# Substitutions in a nanobody against a molybdopterin synthase subunit

The target is the sulfur carrier subunit of molybdopterin synthase from Planctomycetota, and the binder is a 122-residue nanobody (VHH).

Target sequence: MQDNAMQIDPTPLARGNATLRISLFAGMADLAGCRAVEIEWAGGSVALLRSSLAAALPAIEPLLGRSAVAVGGVYATNEATVPCDAEVAIIPPVSGG

Starting nanobody: QVQLQESGGGLVQAGGSLRLSCAVSGSIINIRRLGWYRQAPGKQREFVASITSGGTTYYRDSVKGRFTISRDNAKNTVYLQMNSLKPEDTAVYYCNALGKSLSDGNLLKQYWGQGTQVTVSS

Backbone model:
């Protein structure tokens, strides 16, 4: 969400910057060494989310492109919008994949 | 309790240089990434640079070649050397750490500093 039109407190946090918590499942959690990760997120596409997540956690990049992204419990395309307060999960291909 | 303390901001003329520092202390472990974000008034906070525990660096395209991120593991401190500064680099610069708290080993959490103002005059 952009808030450029609003007169606000000079502190940068007055516009409600978001920290997005992303759940990591199965092999993704194994690669990451954690089951959830927080990233700075002000909204954007799933494609941008993948890039932001890879920048935060380079170790997961090789599997990330083959993994599904769920937004609000629903699988999303790379063009779909991920709001700043979204519920997000990364679901890698399961065994045999 | 995790503290990230930035320093080194200030006013500088275009073409000048500044070096930001951020000291990380408190109950944070397994720091995977240290980095810098910035936010100009009325704009979204944006990524600037990061460095992983293994030393791999990443940069926003607009700062590549001008900014250099480094870390001192003994001091648990990250640095941002900013050269060839432009007025569009004017922003509050925030230190960021991605690591695990002692209280939850399953969550890789972001921790933020208070920010340091960088102002580049033309």
């Amino acid at each position: 969400m952009q808030d450029n039109a609003m007169q606000i407190d000079p502190t940068p946090l007055a516009r409600g910057n978001a920290t997005l918590r992303i759940s990591l499942f199965a092999g993704m959690a194994d690669l990451a060494g954690c089951r959830a990760v927080e990233i700075e997120w002000a909204g954007g596409s799933v494609a941008l989310l993948r890039s932001s997540l890879a920048a935060a956690l380079p170790a997961i990049e090789p599997l990330l492109g083959r993994s599904a992204v769920a937004v609000g419990g629903v699988y999303a395309t790379n063009e779909a919008t991920v709001p700043c307060d979204a519920e997000v999960a990364i679901i890698p291909p399961v065994s045999g994949g | 309790q995790v503290q990230l303390q930035e320093s080194g901001g200030g006013l500088v003329q275009a073409g000048g240089s500044l070096r930001l520092s951020c000291a990380v202390s408190g109950s944070i472990i397994n720091i995977r990434r240290l980095g810098w974000y910035r936010q100009a008034p009325g704009k979204q906070r944006e990524f600037v640079a990061s460095i992983t525990s293994g030393g791999t660096t990443y940069y926003r395209d607009s700062v590549k070649g001008r900014f250099t991120i480094s870390r001192d593991n003994a001091k648990n401190t990250v640095y941002l050397q900013m050269n060839s500064l432009k007025p569009e680099d004017t922003a509050v610069y925030y230190c960021n750490a991605l690591g695990k708290s002692l209280s939850d080993g399953n969550l890789l959490k972001q921790y933020w500093g208070q920010g340091t103002q960088v102002t580049v005059s033309s």

The site of interest includes the target's strand from A36 to E40, the preceding loop from G33 to R35, and a partly helical, nonpolar stretch from A55 to P58. Numbering runs sequentially along each chain and follows no antibody scheme.

All structures and binding changes here come from computation, and none is measured. The starting nanobody has no reliably predicted position on the target. Each mutant is made from the best design so far and compared with it, and its substitutions carry forward only if it does better.

## Mutant 1: S to A at position 50, L to N at 107, Q to R at 110

Before these substitutions go on the order sheet, do they hurt binding? Yes, predicted binding suffers. The binder's CDR2 loses a hydroxyl while its CDR3 becomes more polar, but neither version settles on the target, so no contacts explain the decline.

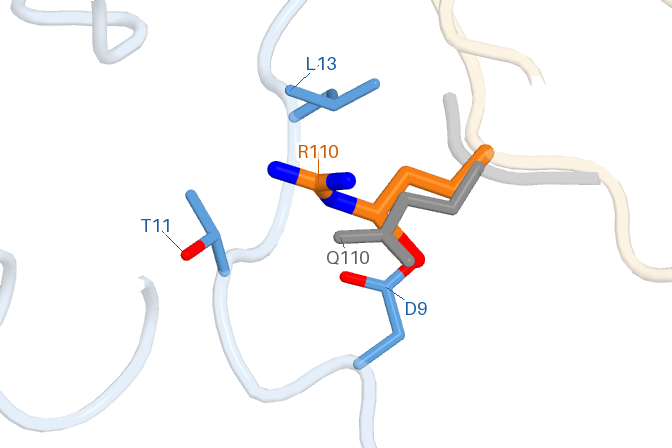
Q to R at position 110 near target D9, T11 and L13, with the old binder laid onto the new pose (old side chain gray, new one orange, target residues blue). In every panel, a dashed line is a polar contact in that particular model; the description keeps to bonds found in a majority of the models.

## Mutant 2: S to L at position 50, K to S at 100

Is this pair harmful or helpful? Harmful, the prediction suggests. It adds nonpolar bulk to CDR2 and removes a positive charge from CDR3, and the binder's placement stays uncertain.

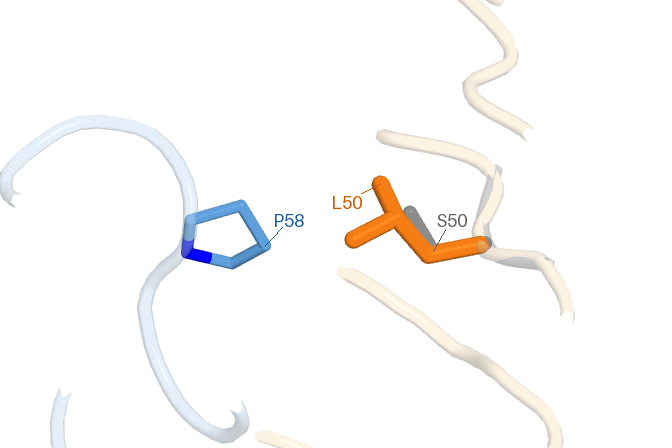
S to L at position 50 near target P58, with the old binder laid onto the new pose.

## Mutant 3: S to A at position 50, G to K at 105, L to F at 108

Is binding lost with these three? Yes, modelled binding declines. CDR3 trades a flexible glycine for a charged side chain and gains an aromatic ring, without finding a dependable pose. Position 50 has now changed in three losing mutants, though never alone.

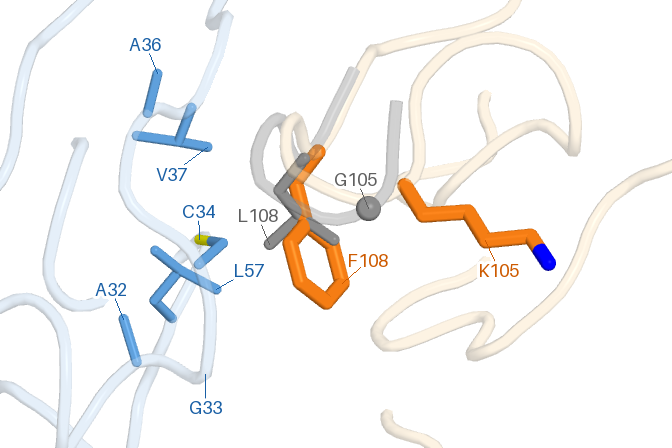
L to F at position 108 and G to K at 105, with target A32, G33, C34, A36, V37 and L57.

## Mutant 4: R to V at position 33, L to Y at 98, L to K at 108

Would this set hurt binding? Yes, it is predicted to. In effect, a positive charge moves from CDR1 to CDR3, which also gains a ring. With no trustworthy pose, the cause remains open.

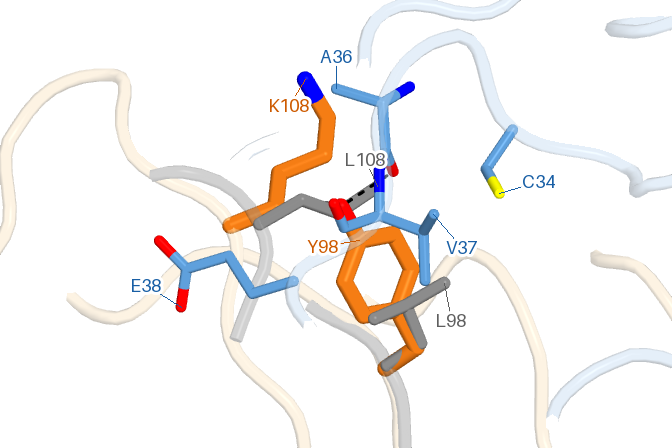
L to K at position 108 and L to Y at 98 near target C34 and A36 to E38, with the old binder laid onto the new pose.

## Mutant 5: T to D at position 52, G to A at 105, Q to R at 110

Do these substitutions harm or help? They harm, as computed. An acid in CDR2, with a base and an extra methyl group in CDR3, leaves the interface unresolved, and the starting design stays.

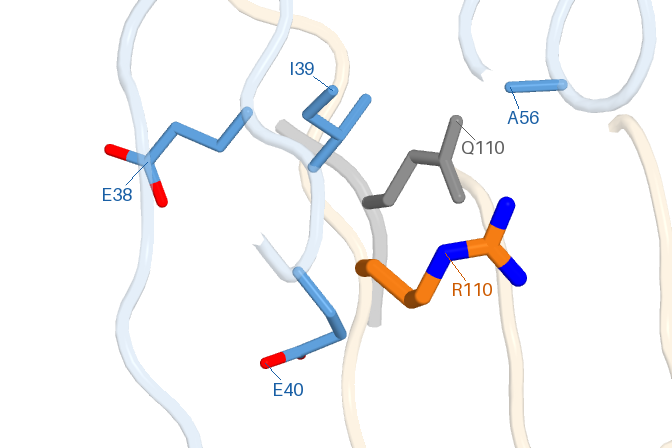
Q to R at position 110, with target E38, I39, E40 and A56.

## Mutant 6: T to I at position 52, L to V at 98, G to F at 105

Does binding slip with this combination? Yes, predicted binding falls. The binder's loops become more hydrophobic overall, which generally pays only when the added surface has somewhere to fit. No clear fit emerges here.

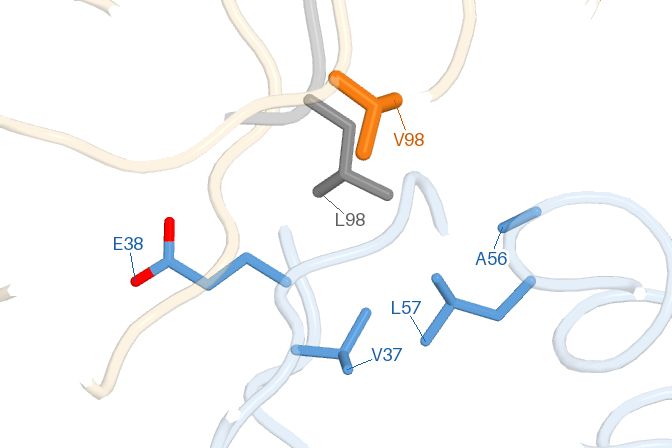
L to V at position 98, with target V37, E38, A56 and L57.

## Mutant 7: R to F at position 32, L to Y at 98, L to R at 107

Before anyone orders this mutant, is there a cost to binding? Yes, binding is expected to weaken. Two new rings and a relocated arginine yield no settled pose from which to assign blame.

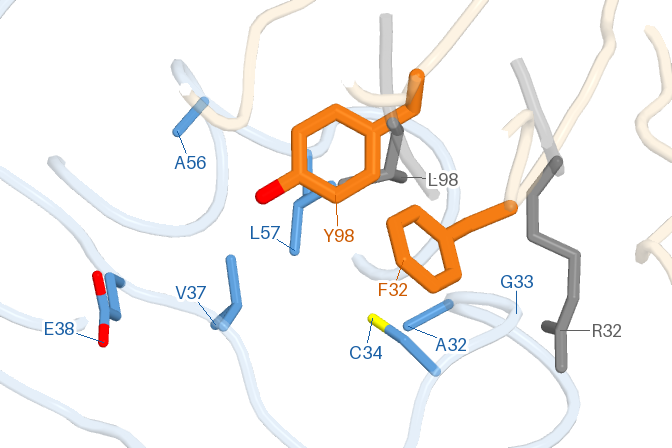
L to Y at position 98 and R to F at 32, with target A32 to C34, V37, E38, A56 and L57.

## Mutant 8: R to L at position 32, R to F at 33, N to T at 106

Is this trio harmful or helpful? Harmful, according to the model. Both neighboring arginines of CDR1 become hydrophobic and CDR3 gains a branched polar residue, yet where the nanobody sits remains unclear.

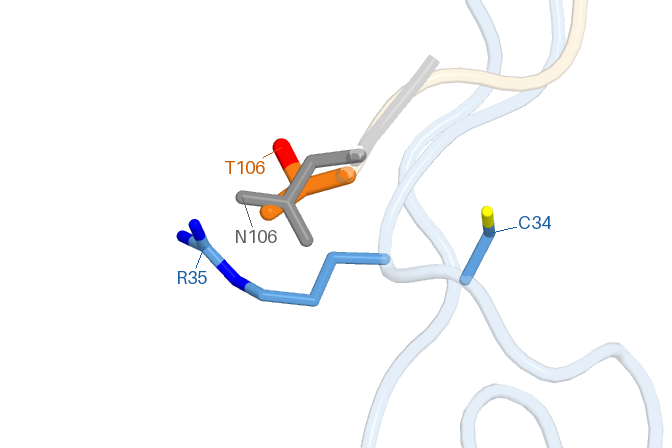
N to T at position 106, with target C34 and R35.

## Mutant 9: Y to E at position 58, L to I at 98, L to V at 108

Is binding lost here? No, the prediction is about the same. The CDR3 substitutions stay aliphatic, while CDR2 swaps a ring for an acid. A tie between two poorly placed designs says little about what an interface would tolerate, and the starting design is retained.

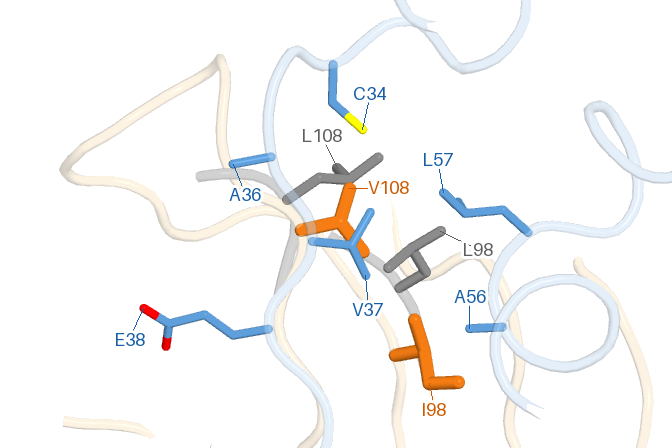
L to V at position 108 and L to I at 98, with target C34, A36 to E38, A56 and L57.

## Mutant 10: R to W at position 33, K to N at 100

Does this pair hurt binding? Yes, computed binding suffers. Two positive charges give way to a large ring and a neutral amide, again with no reliable contacts to interpret.

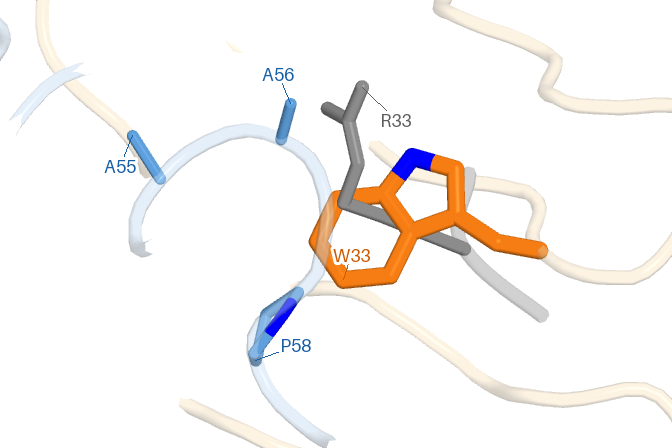
R to W at position 33, with target A55, A56 and P58.

## Mutant 11: R to I at position 33, K to R at 109

Are these two substitutions harmful or helpful? Helpful, and by a large predicted margin. Where there was no dependable pose, there is now a defined interface. Binder I33 rests against target P58, whose nonpolar ring plausibly suits a compact hydrophobic partner better than a charged one. Binder R109 forms a salt bridge with target E38. Lysine carries the same charge, but arginine reaches farther and offers more hydrogen bond donors.

The binder's CDR3 also runs along the target strand, with N106, L108 and Q110 making backbone-to-backbone hydrogen bonds. The substitutions arrive together, so neither earns sole credit. Both carry forward in the best design so far.

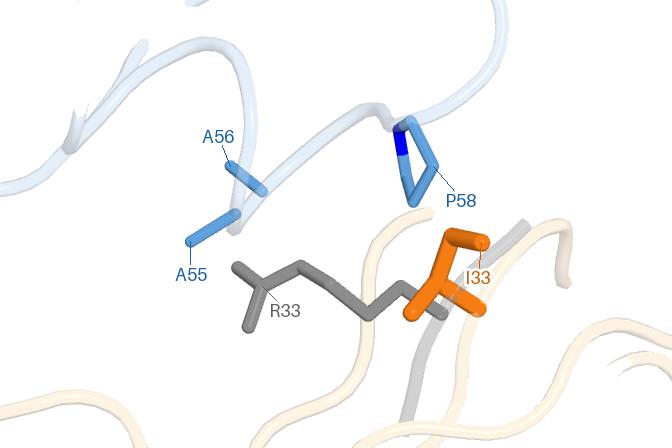
R to I at position 33, with target A55, A56 and P58.

## Mutant 12: I to W at position 33, Q to F at 110, Y to S at 111

Is binding lost with this set? Yes, predicted binding drops sharply, and the pose becomes uncertain. Beforehand, binder I33 touches target P58, while binder Q110 pairs with the backbone of target E38, lies against I39 and hydrogen bonds to the backbone of E40. Tryptophan may be too bulky, and phenylalanine lacks glutamine's hydrogen-bonding amide. Binder Y111 has no consistent target contact, though replacing it could disturb the loop.

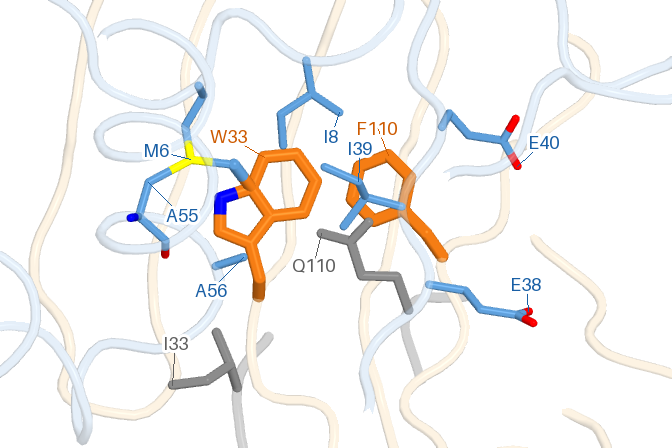
Q to F at position 110 and I to W at 33, with target M6, I8, E38 to E40, A55 and A56.

## Mutant 13: S to N at position 27, L to I at 107, L to I at 108

Before this one goes on the order sheet, does it hurt binding? Yes, modelled binding suffers badly, and no clear pose survives. In the best design so far, binder L107 lies across target A36, V37 and E38. Binder L108 nestles against target C34, V37 and L57 while its backbone bonds to A36 and E38. Isoleucine branches closer to the backbone than leucine and may spoil this fit. Binder S27 makes no lasting contact, so it is a less likely culprit.

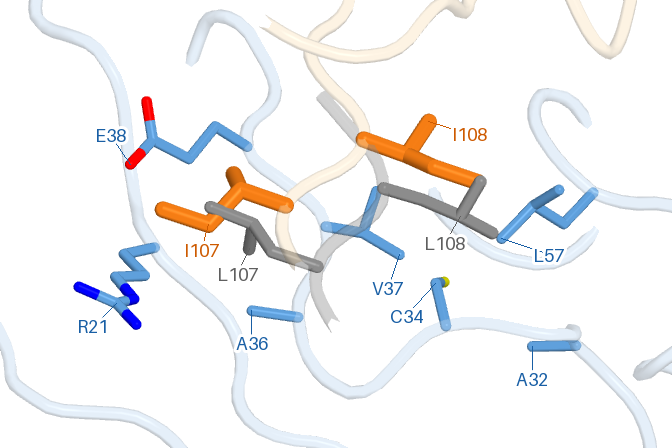
L to I at positions 107 and 108, with target R21, A32, C34, A36 to E38 and L57.

## Mutant 14: K to R at position 100, N to S at 106

Does this pair harm or help? It harms, by the prediction. Binder R100 keeps lysine's hydrogen bond to the backbone of target G33. Binder S106 keeps the backbone pairing with target R35 and A36, and adds a hydrogen bond and packing with R35. The pose shifts, and binder D104 gains a salt bridge with target R21. These gains do not explain the result, and they show that a design with added contacts can still fare worse.

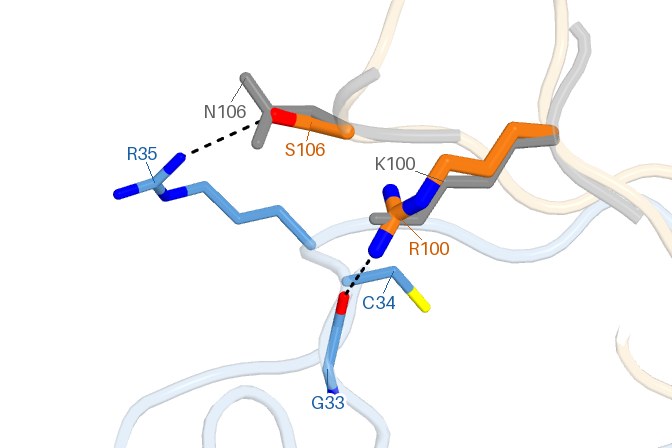
N to S at position 106 and K to R at 100, with target G33, C34 and R35.

## Mutant 15: L to Y at position 98, N to W at 106

Is binding lost with these two rings? Yes, computed binding falls steeply, and the placement is no longer reliable. Before the change, binder L98 presses against target L57, and binder N106 pairs with the backbone of target R35 and A36. Larger side chains could crowd either spot, but their effects cannot be separated.

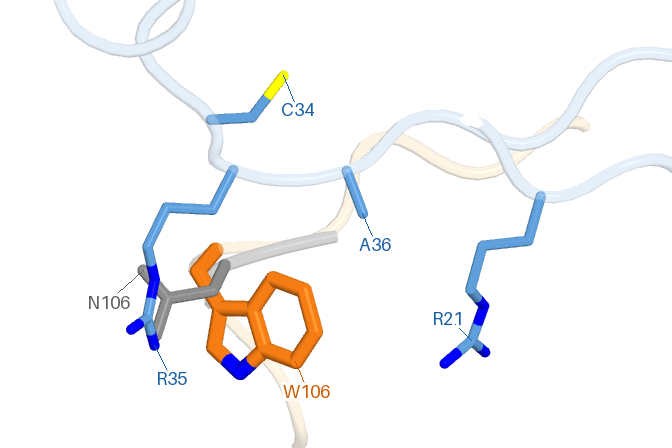
N to W at position 106, with target R21, C34, R35 and A36.

## Mutant 16: K to S at position 100, L to I at 108, R to Y at 109

Would these substitutions hurt binding? Yes, a large loss is predicted, and the defined pose goes too. Tyrosine cannot reproduce the salt bridge from binder R109 to target E38, and serine may be too short to reach target G33 as K100 does. Isoleucine again replaces the leucine that fits against target C34, V37 and L57. Any of the three could contribute.

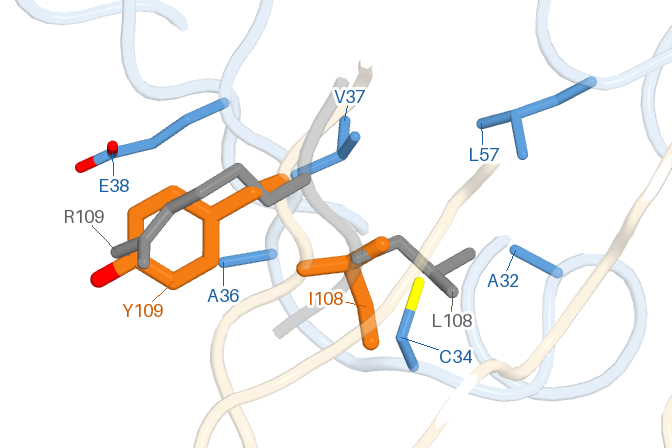
L to I at position 108 and R to Y at 109, with target A32, C34, A36 to E38 and L57.

## Mutant 17: L to V at position 107, L to M at 108

Is replacing these leucines harmful or helpful? Harmful, it appears from the model. The shorter binder V107 still meets target A36 and E38 but loses V37. Binder M108 keeps the backbone bonds and the contact with target C34, but loses V37 and L57. The pose shifts, and binder R45 loses its salt bridge with target E40. Thinner packing and the missing charge pair may together account for the decline.

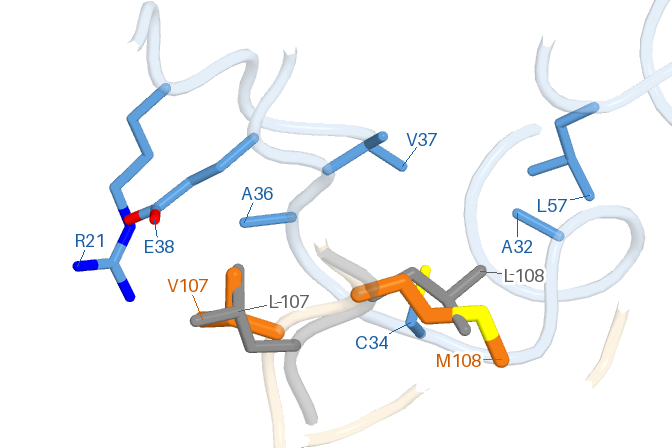
L to M at position 108 and L to V at 107, with target R21, A32, C34, A36 to E38 and L57.

## Mutant 18: K to R at position 100, L to P at 102, L to M at 108

Is binding lost with these three? No, predicted binding improves. Binder R100 preserves the hydrogen bond to target G33. Binder M108 again keeps target C34 and the backbone pairing while giving up V37 and L57. As the pose shifts, binder I33 gains contact with target L57 and binder N106 with target R35, while binder R32 loses its hydrogen bonds to the backbone of target A32 and G33.

Neither leucine nor proline at binder position 102 touches the target consistently. Because R100 and M108 each appear in a losing mutant, proline may be helping by stiffening CDR3 in a useful shape, but it is never tested alone. All three substitutions join the best design so far.

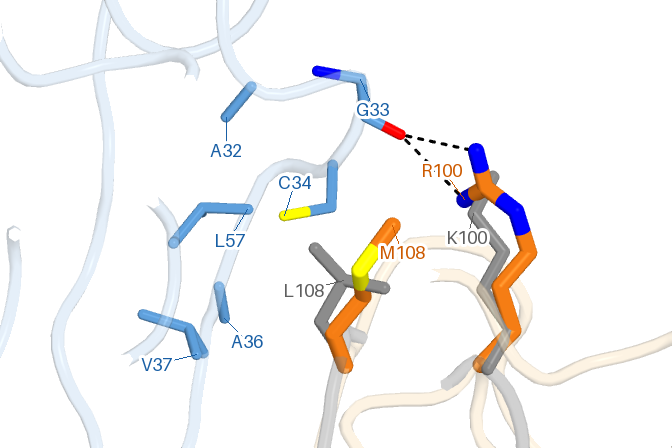
L to M at position 108 and K to R at 100, with target A32 to C34, A36, V37 and L57.

## Mutant 19: G to P at position 105, N to S at 106

Before this pair is ordered, does it hurt binding? No, it is predicted to be essentially neutral. Binder position 105 has no persistent target contact with either residue. Binder S106, like N106, pairs with the backbone of target R35 and A36 and leans on R35. The unchanged contacts fit the tie, and neither substitution is kept.

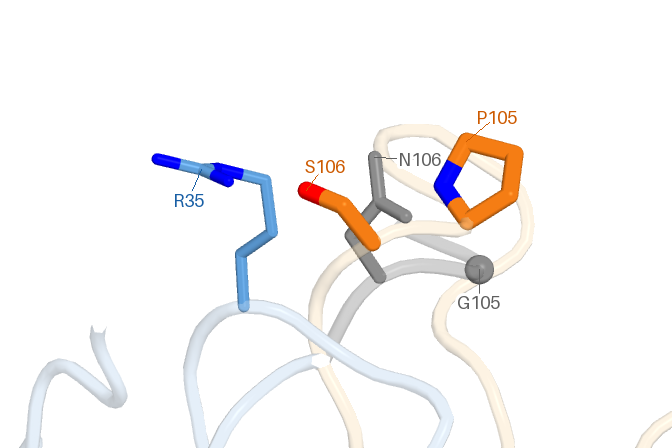
N to S at position 106 and G to P at 105, with target R35.

## What this target wants from a binder

The best design overall is mutant 18, predicted to bind far better than the start, with a confidently modelled interface. It carries R to I at position 33, K to R at 100, L to P at 102, L to M at 108 and K to R at 109.

Final nanobody: QVQLQESGGGLVQAGGSLRLSCAVSGSIINIRILGWYRQAPGKQREFVASITSGGTTYYRDSVKGRFTISRDNAKNTVYLQMNSLKPEDTAVYYCNALGRSPSDGNLMRQYWGQGTQVTVSS

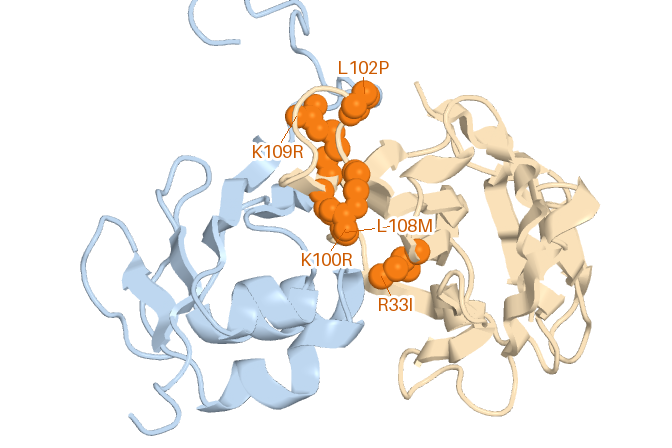
The whole final complex, with the target pale blue, the binder pale orange and the side chains that differ from the start as orange spheres.

The predictions favor a CDR3 that pairs its backbone with target R35, A36 and E38 through binder positions 106, 108 and 110. Along that stretch they favor a small polar residue at 106 (N, or S alongside P105), leucine at 107, a flexible hydrophobic residue at 108 (L, or M alongside R100 and P102) and glutamine at 110.

Around that core, the favored design uses long basic side chains: binder R109 meets target E38, framework R45 meets target E40, and binder R100 reaches the backbone of target G33. Hydrophobic side chains cover the nonpolar stretch, with binder I33 and L98 on target L57, binder F47 on target A55 and binder Y58 on target P58.

The predictions argue against aromatic replacements at binder positions 33, 98, 106, 109 and 110, and against side chains that branch next to the backbone at 107 and 108. Every mutant changes several residues at once, so these preferences are inferred from combinations.